Antibody Fv design against an Alicyclobacillus XRE-family transcriptional regulator

The binder covered a surface of helices and loops on the target, an XRE-family transcriptional regulator from Alicyclobacillus, where hydrophobic side chains lay among charged and polar ones. All structures and binding outcomes were computed, and none was measured.

Target sequence: MSGVRTKLVEARGDKPRSLVARELGITPQALGMIERGQRTPRFSLMQKIADYYGKSVDELFREEHSTCP

Starting Fv: VH: QVQLQESGPGLVKPSETLSLTCTVSGYSISRGGYWGWIRQPPGKGLEWIGSIEGSGSTYYNPSLKTRVTISVDTSKNQFSLKLSSVTAADTAVYYCAREQAPNPDDPYFSTGGFEIWGQGTMVTVSS VL: QSALTQPPSASGSPGQSVTISCTGTSSVFGSYIYVSWYQQHPGKAPKLMIYEDSKRPSGVPDRFSGSKSGNTASLTVSGLQAEDEADYYCSSNPLSGREVFGGGTKLTVL

The two are predicted to dock like this:
């Protein structure tokens, strides 16, 4: 598994993906793909996600060389 | 088939405003997308000027930010460039371009590439 | 000056392979999301050859391939043909929402 955006998963925490997706105006499937690194949002959506979590775009979306088990 | 066509004056006097329009056919800008202006001085490389999303969000090259405005007119299916206070350094071929979305029904995602380009229009800044 | 560095020229003989590099600084690469490559013939608009680091748009031959490792992206053109003689630009879309083009590489087919 490659490209999981662990900072996004951590920021959502225990909240249901469906709830967060509704607040962001996207589908739960789209949010899931973003979190798993399968799709990259346009910068306006990145900023909306960052504003929702009270964090910076760089903090949430900075590419990590993650080791997926 | 999506097509882009630049239009505007080919000659602009120093200190005045360069104004160009990109007419889009085959796709409605109001459906989303990422629409850019790129320029190329004669014999030189490509320089991104700025972009606008179909929603109205704008992004500008920091080196030009104080002089550039990009806007969209959804009723005419056009997006436009204004570059103020031009000098000879702004002489270039100006291109409009559209980024391909990974899924045409989902405008929120990016591929990072401009796939569809206009033919370009030469703008000369000269007194 | 571009934040992405390309060699100003490259060359190869017909049938051979050439690799063009695109290097970002370490301070910039943490912001990059995807690298794209463009081909430009004289007097023509750029044509997208590679997007998302390594994917080809429909109609681009598979002899054009892209890769990215660390701070360097590469475009490899195999089976060189005369029509491959052109300028090639890399580009990236940093997380700051700012597009960046490399300075370009003139590819000559000998």
């Amino acid at each position: 598994m490659s490209g999981v955006r662990t900072k996004l998963v951590e920021a959502r925490g225990d909240k249901p993906r469906s709830l967060v997706a509704r607040e962001l105006g996207i589908t739960p499937q789209a949010l899931g793909m973003i979190e798993r690194g399968q799709r990259t949002p346009r910068f306006s959506l990145m900023q909306k996600i960052a504003d929702y979590y009270g964090k910076s775009v760089d903090e949430l979306f900075r590419e990590e060389h993650s080791t997926c088990p | 088939q999506v097509q882009l066509q630049e239009s505007g004056p080919g000659l602009v006097k120093p200190s005045e405003t360069l104004s160009l329009t990109c007419t889009v056919s085959g796709y409605s800008i109001s459906r989303g997308g990422y629409w850019g202006w790129i320029r190329q001085p004669p014999g030189k490389g490509l320089e991104w000027i700025g972009s606008i999303e179909g929603s109205g969000s704008t992004y500008y090259n920091p080196s030009l930010k104080t002089r550039v405005t990009i806007s969209v007119d959804t009723s005419k299916n056009q997006f436009s460039l204004k570059l103020s206070s031009v000098t000879a350094a702004d002489t270039a071929v100006y291109y409009c371009a559209r980024e391909q979305a990974p899924n045409p029904d989902d405008p929120y995602f990016s591929t990072g590439g401009f796939e569809i380009w206009g033919q370009g229009t030469m703008v000369t800044v000269s007194s | 000056q571009s934040a992405l560095t390309q060699p100003p020229s490259a060359s190869g003989s017909p049938g051979q392979s050439v690799t063009i590099s695109c290097t970002g600084t370490s301070s910039v690469f943490g912001s990059y999301i995807y690298v794209s490559w463009y081909q430009q013939h004289p007097g023509k608009a750029p044509k997208l050859m590679i997007y998302e680091d390594s994917k080809r748009p429909s109609g681009v031959p598979d002899r054009f391939s892209g890769s990215k490792s660390g701070n360097t992206a590469s475009l490899t053109v195999s089976g060189l043909q005369a029509e491959d003689e052109a300028d090639y630009y890399c580009s990236s879309n940093p997380l700051s929402g700012r597009e960046v083009f490399g300075g370009g590489t003139k590819l000559t087919v000998l």

Binder residues carry H: for the heavy chain or L: for the light chain, and residues without a prefix belong to the target. Numbering is sequential along each chain.

Trial 1. H:Tyr108Gly, in CDR-H3, decreased predicted affinity relative to the starting design, which remained the incumbent. The tyrosine had rested against Ile26 and Leu45 and shared a backbone hydrogen bond with Arg42, whereas the variant could not be placed reliably. Glycine probably gave up hydrophobic contact and loosened the loop.

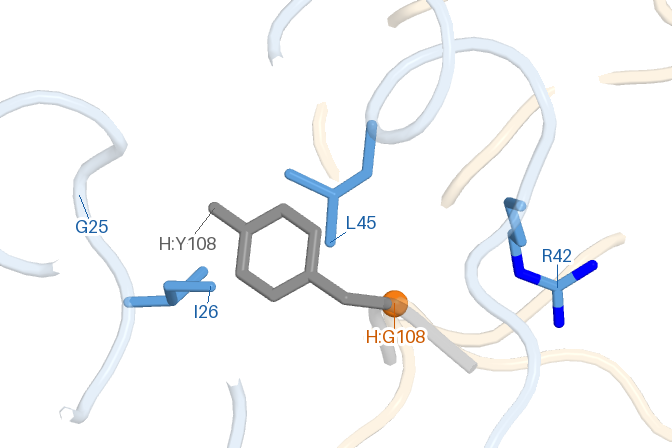
H:Tyr108Gly with Ile26, Arg42 and Leu45, showing the old side chain in gray, the new in orange and target residues in blue. Only one of the repeated predictions is pictured each time, with dashes for its possible hydrogen bonds; a bond that most other predictions lack is treated as absent in the text.

Trial 2. H:Asp106Glu, in CDR-H3, increased predicted affinity and was kept. Aspartate had made no consistent contact, while glutamate grazed Thr27 and Ala30, and H:Pro102 now met Arg39. The extra methylene may have helped the loop settle against the target.

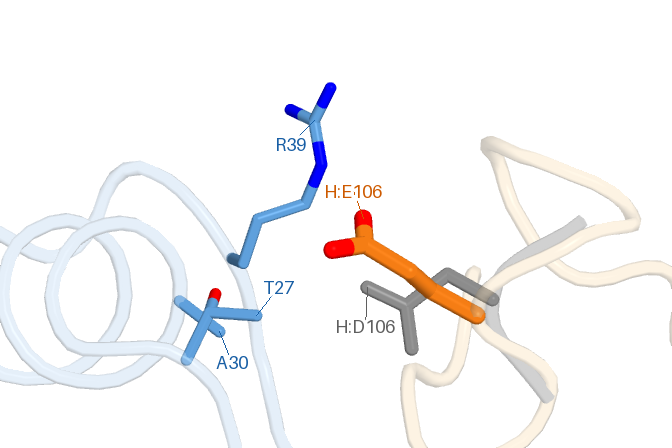
H:Asp106Glu with Thr27, Ala30 and Arg39.

Trial 3. H:Tyr59Ser in CDR-H2 and L:Leu95Phe in CDR-L3 together decreased predicted affinity sharply and were dropped. The tyrosine had lain against Phe43, and the leucine against Met46, Val57 and Phe61. No dependable pose emerged. Lost aromatic contact at one site or crowding at the other could have been responsible.

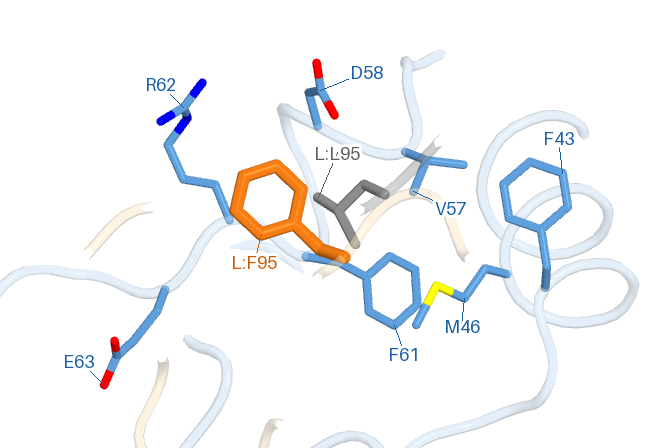
L:Leu95Phe with Met46, Val57 and Phe61.

Trial 4. With L:Tyr32His in CDR-L1, predicted affinity increased, giving a new incumbent. Tyrosine had contacted Glu63; histidine instead lay against Gly3 and Arg5 and hydrogen-bonded to the Gly3 backbone. The smaller polar ring appeared to suit the target's N-terminal segment.

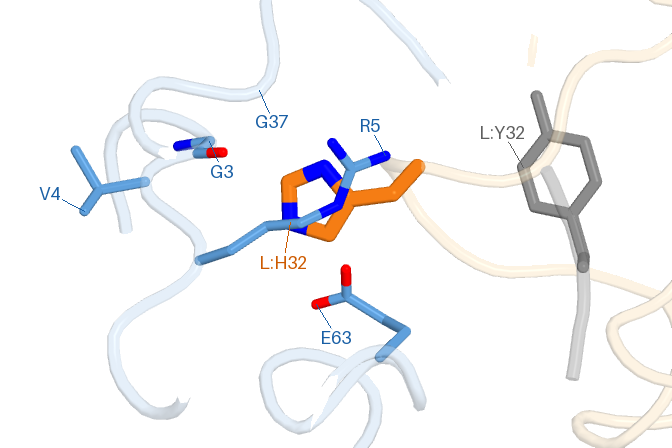
L:Tyr32His with Gly3, Arg5 and Glu63, the old binder overlaid on the new pose.

Trial 5. H:Tyr59Arg caused a large decrease in predicted affinity, and the incumbent stood. Arginine kept the Phe43 contact and formed a salt bridge with Asp58, but the binder shifted. H:Tyr34 and H:Ser51 reached Phe43, while Arg42 lost its salt bridge with H:Glu99 and its hydrogen bonds to the H:Glu99 and H:Phe109 backbones. The losses around Arg42 probably outweighed the gains.

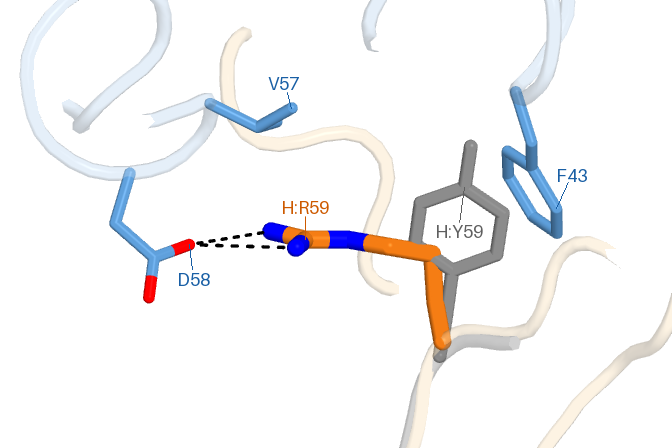
H:Tyr59Arg with Phe43, Val57 and Asp58, the old binder overlaid on the new pose.

Trial 6. L:Leu95Tyr decreased predicted affinity steeply and was rejected. Both side chains contacted Met46, Phe61 and Arg62, but the H:Glu99 backbone lost its hydrogen bond to Arg42. The bulkier ring may have strained the fit, although the contacts hardly explained so large an effect.

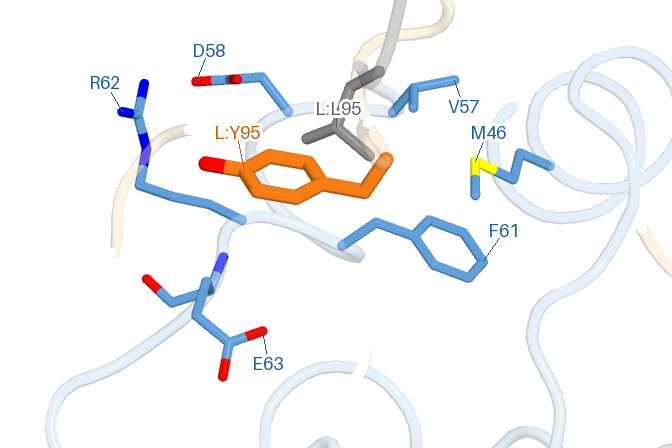
L:Leu95Tyr with Met46, Phe61 and Arg62.

Trial 7. H:Tyr108Phe, paired with the reversion L:His32Tyr, decreased predicted affinity, so neither was kept. Phenylalanine preserved the contacts with Ile26, Ala30 and Leu45 and the backbone bond to Arg42. The restored light-chain tyrosine gave up Gly3 and Arg5 and only brushed Glu63. Given trial 4, the reversion was a plausible cause, but the phenylalanine's own effect stayed unknown.

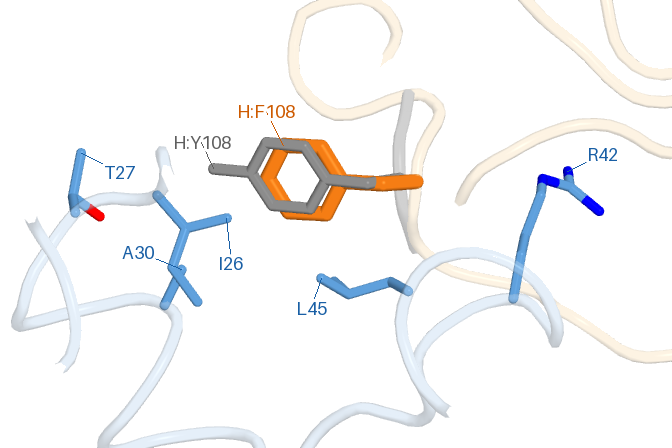
H:Tyr108Phe with Ile26, Ala30, Arg42 and Leu45.

Trial 8. H:Gln100Asp and H:Tyr108Met, both in CDR-H3, increased predicted affinity and entered the incumbent. Where glutamine had scarcely reached Arg42, the aspartate's backbone hydrogen-bonded to it. Methionine retained the Leu45 contact and the backbone bond to Arg42 but let go of Ile26 and Ala30. H:Glu106 also gained a salt bridge with Arg39. A more acidic loop may have suited these two arginines, though neither change was tested alone.

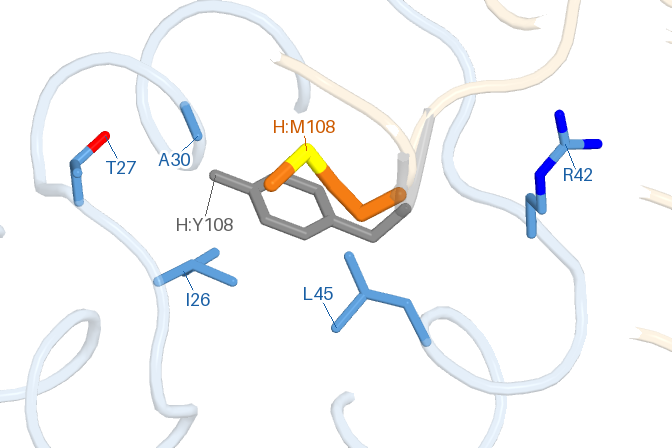
H:Tyr108Met with Ile26, Ala30, Arg42 and Leu45.

Trial 9. After H:Glu99Asp in CDR-H3, predicted affinity decreased greatly, and glutamate stayed. Aspartate still formed the salt bridge with Arg42 and added a backbone hydrogen bond to it. However, the hydrogen bonds from the H:Asp100 backbone to Arg42 and from L:Tyr34 to Thr40 disappeared. Reaching the arginine with a shorter acid may have pulled its neighbours out of position.

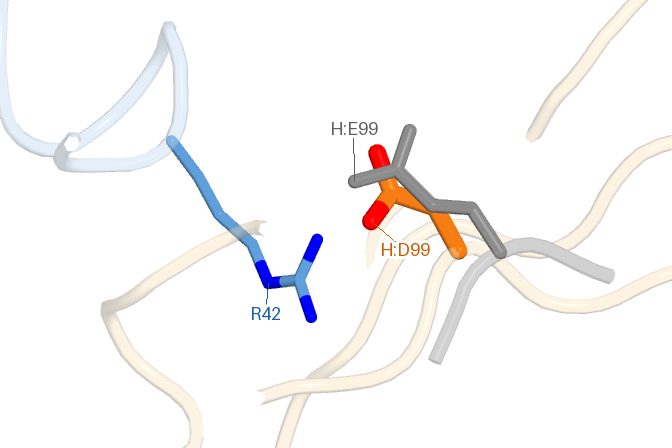
H:Glu99Asp with Arg42.

Trial 10. H:Ser110Leu in CDR-H3 and L:Tyr34Leu in CDR-L1 decreased predicted affinity and were discarded. H:Leu110 kept the backbone bond with Thr40 and added contact with Pro41 and Phe43, while L:Leu34 touched Thr40 without the tyrosine's hydrogen bond. H:Glu53 gained a bond to the Phe43 backbone, but Arg42 lost the H:Glu99 salt bridge and its bonds to the H:Asp100 and H:Pro107 backbones. Extra nonpolar contact apparently could not repay these polar losses.

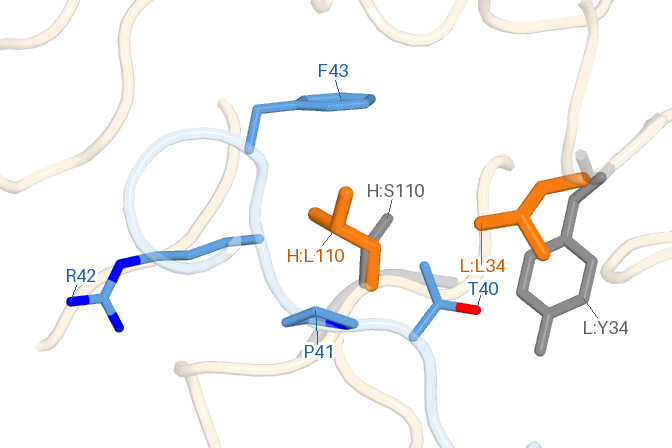
H:Ser110Leu and L:Tyr34Leu with Thr40, Pro41, Arg42 and Phe43.

Trial 11. Combining H:Glu53His in CDR-H2 with H:Asp100Trp brought a large decrease in predicted affinity, leaving the incumbent in place. The glutamate had leaned on Arg42 and hydrogen-bonded to both the side chain and backbone of Ser44, and the aspartate's backbone had bonded to Arg42. The variant's placement was uncertain, perhaps because two acids beside an arginine had become rings.

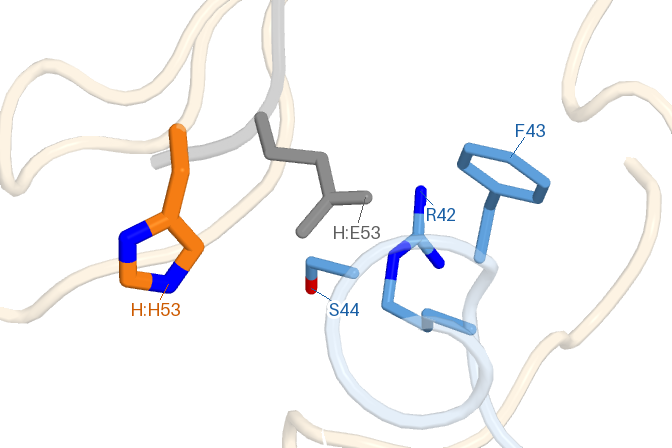
H:Glu53His with Arg42, Phe43 and Ser44.

Trial 12. H:Glu99Tyr, with L:Phe29Trp in CDR-L1, decreased predicted affinity severely, and neither was adopted. The glutamate had formed a salt bridge with Arg42, whereas the phenylalanine had only skimmed Arg62. Removing the charge seemed the likelier cause, but paired changes and an unreliable pose left this open.

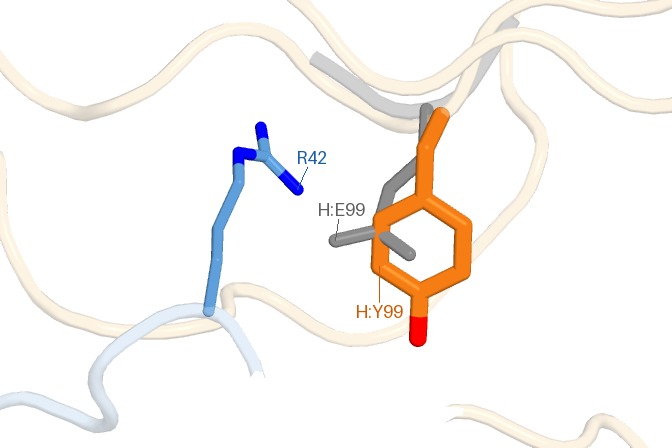
H:Glu99Tyr with Arg42, the variant overlaid on the earlier design's pose.

Trial 13. L:Val28Ile, in CDR-L1, left predicted affinity essentially unchanged and was not carried forward. Neither residue held a contact with the target, so the added carbon presumably had nothing to engage.

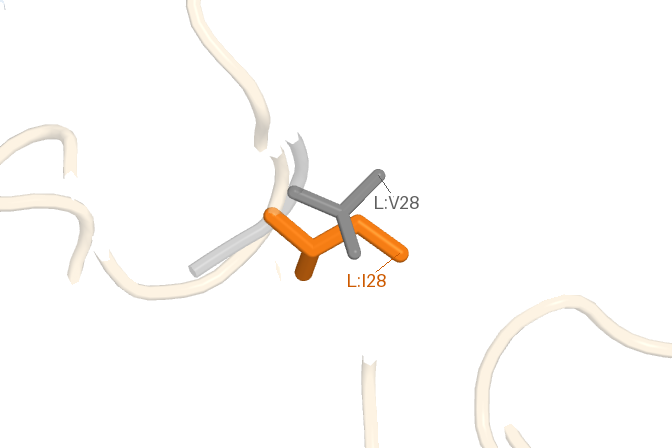
L:Val28Ile, with no target residue near enough to draw.

Trial 14. L:Phe29Ser and L:Ser31Arg, both in CDR-L1, increased predicted affinity and were retained. The old residues had made only glancing contact with Arg62 and Glu63, respectively. L:Ser29 made no lasting contact, while L:Arg31 formed a salt bridge with Asp58 despite lying near the like charge of Arg62. L:Gly30 gained a backbone-to-backbone hydrogen bond with Glu63, and H:Ser110 lost its packing against Arg42. The new polar links probably helped, though the credit belonged to the pair.

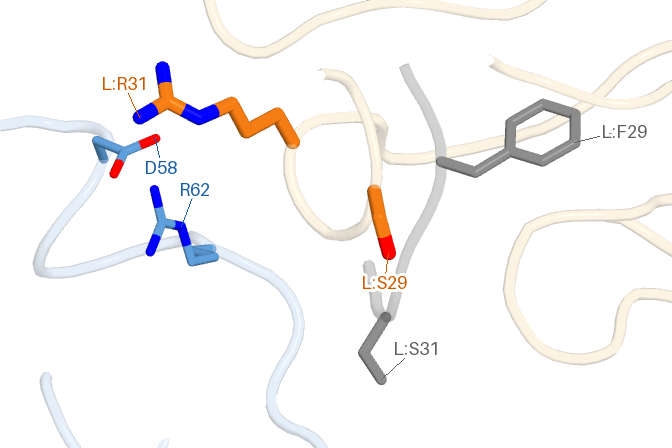
L:Ser31Arg and L:Phe29Ser with Asp58 and Arg62, the old binder overlaid on the new pose.

Trial 15. With H:Tyr59Phe and the CDR-H3 change H:Phe109Tyr, predicted affinity decreased sharply, and both were dropped. H:Phe59 still met Phe43. H:Tyr109 kept Ile34, Arg39 and its backbone bond to Arg42 but lost Ala30 and Met33. A hydroxyl may have been unwelcome against that nonpolar helix face, although removing one from H:Tyr59 could also have mattered.

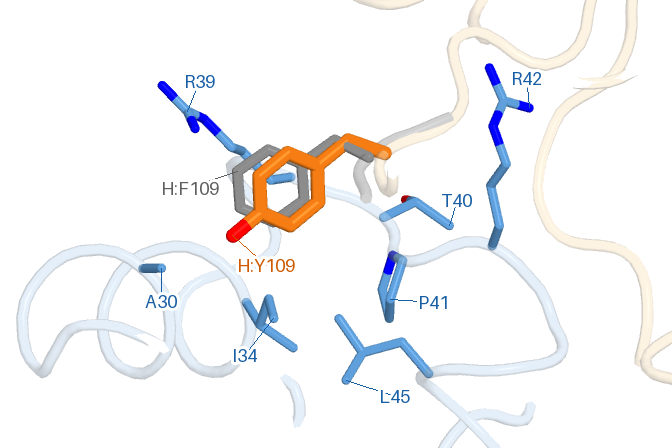
H:Phe109Tyr with Ala30, Ile34, Arg39 and Arg42.

Trial 16. L:Gly30Ala, in CDR-L1, made little difference to predicted affinity, so glycine stayed. The backbone hydrogen bond with Glu63 gave way to faint contact with Arg62 and Glu63, suggesting that this bond contributed little.

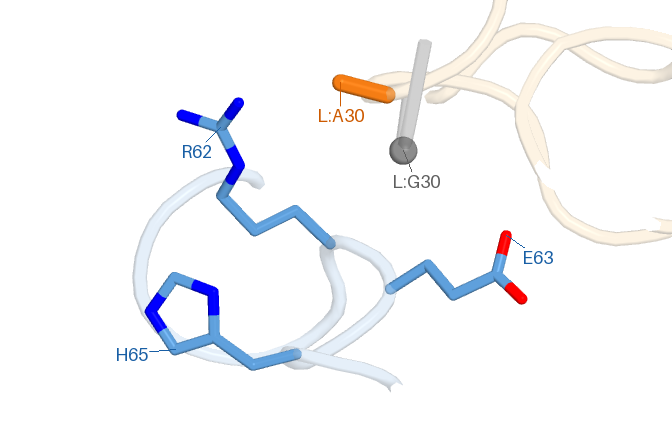
L:Gly30Ala with Arg62, Glu63 and His65.

Trial 17. H:Glu53His on its own decreased predicted affinity greatly and was rejected. Glutamate had contacted Arg42 and made two hydrogen bonds to Ser44, while histidine yielded no trustworthy pose. The ring probably could not reproduce the carboxylate's charge and geometry. This change was therefore enough for a large loss without the tryptophan of trial 11.

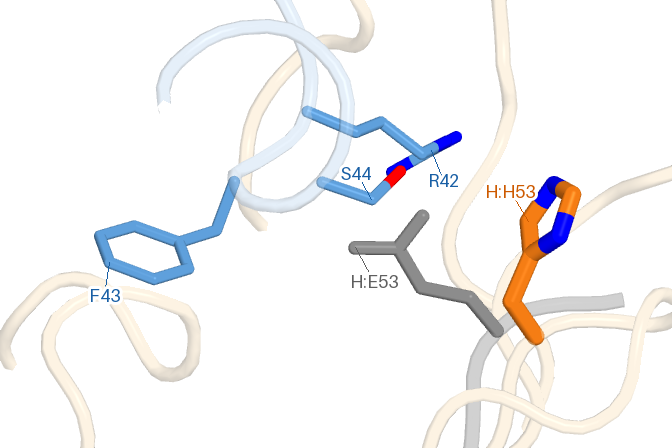
H:Glu53His with Arg42, Phe43 and Ser44, the variant overlaid on the earlier design's pose.

The best design overall was the incumbent from trial 14, carrying H:Gln100Asp, H:Asp106Glu, H:Tyr108Met, L:Phe29Ser, L:Ser31Arg and L:Tyr32His. Its predicted affinity was far above that of the start, and its interface was modelled with confidence.

Final Fv: VH: QVQLQESGPGLVKPSETLSLTCTVSGYSISRGGYWGWIRQPPGKGLEWIGSIEGSGSTYYNPSLKTRVTISVDTSKNQFSLKLSSVTAADTAVYYCAREDAPNPDEPMFSTGGFEIWGQGTMVTVSS VL: QSALTQPPSASGSPGQSVTISCTGTSSVSGRHIYVSWYQQHPGKAPKLMIYEDSKRPSGVPDRFSGSKSGNTASLTVSGLQAEDEADYYCSSNPLSGREVFGGGTKLTVL

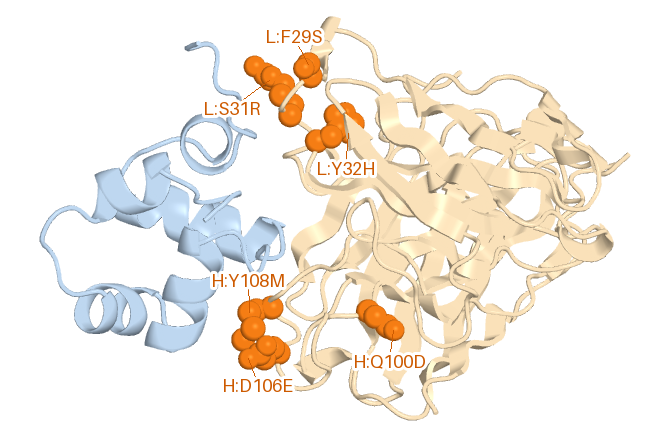
The final complex, with the target in pale blue, the binder in pale orange and side chains that differ from the start as orange spheres.

The predictions favored, above all, a close polar fit to the target stretch from Arg39 to Ser44. H:Glu99 paired with Arg42, H:Glu106 paired with Arg39, and H:Glu53 hydrogen-bonded to Ser44. The backbone from H:Pro107 to H:Ser110 held Arg42 and Thr40, with L:Tyr34 also bonding to Thr40. Length seemed to count as well as charge, since glutamate outperformed aspartate at both H:99 and H:106.

Around this core, they favored hydrophobic contacts of suitable size: H:Phe109 on Ala30, Met33 and Ile34, H:Tyr59 on Phe43, a sizeable nonpolar residue such as H:Met108 on Leu45, and L:Leu95 on Met46, Val57 and Phe61. CDR-L1 offered room for gains, through histidine at L:32 and an arginine facing Asp58 introduced together with L:Ser29.

The changes to avoid, by these predictions, were glycine at H:108, histidine at H:53, aromatic rings at L:95, replacements of H:Glu99 or H:Tyr59, and possibly a hydroxyl at H:109. New contacts did not pay when they came at the cost of the salt bridge and hydrogen bonds around Arg42.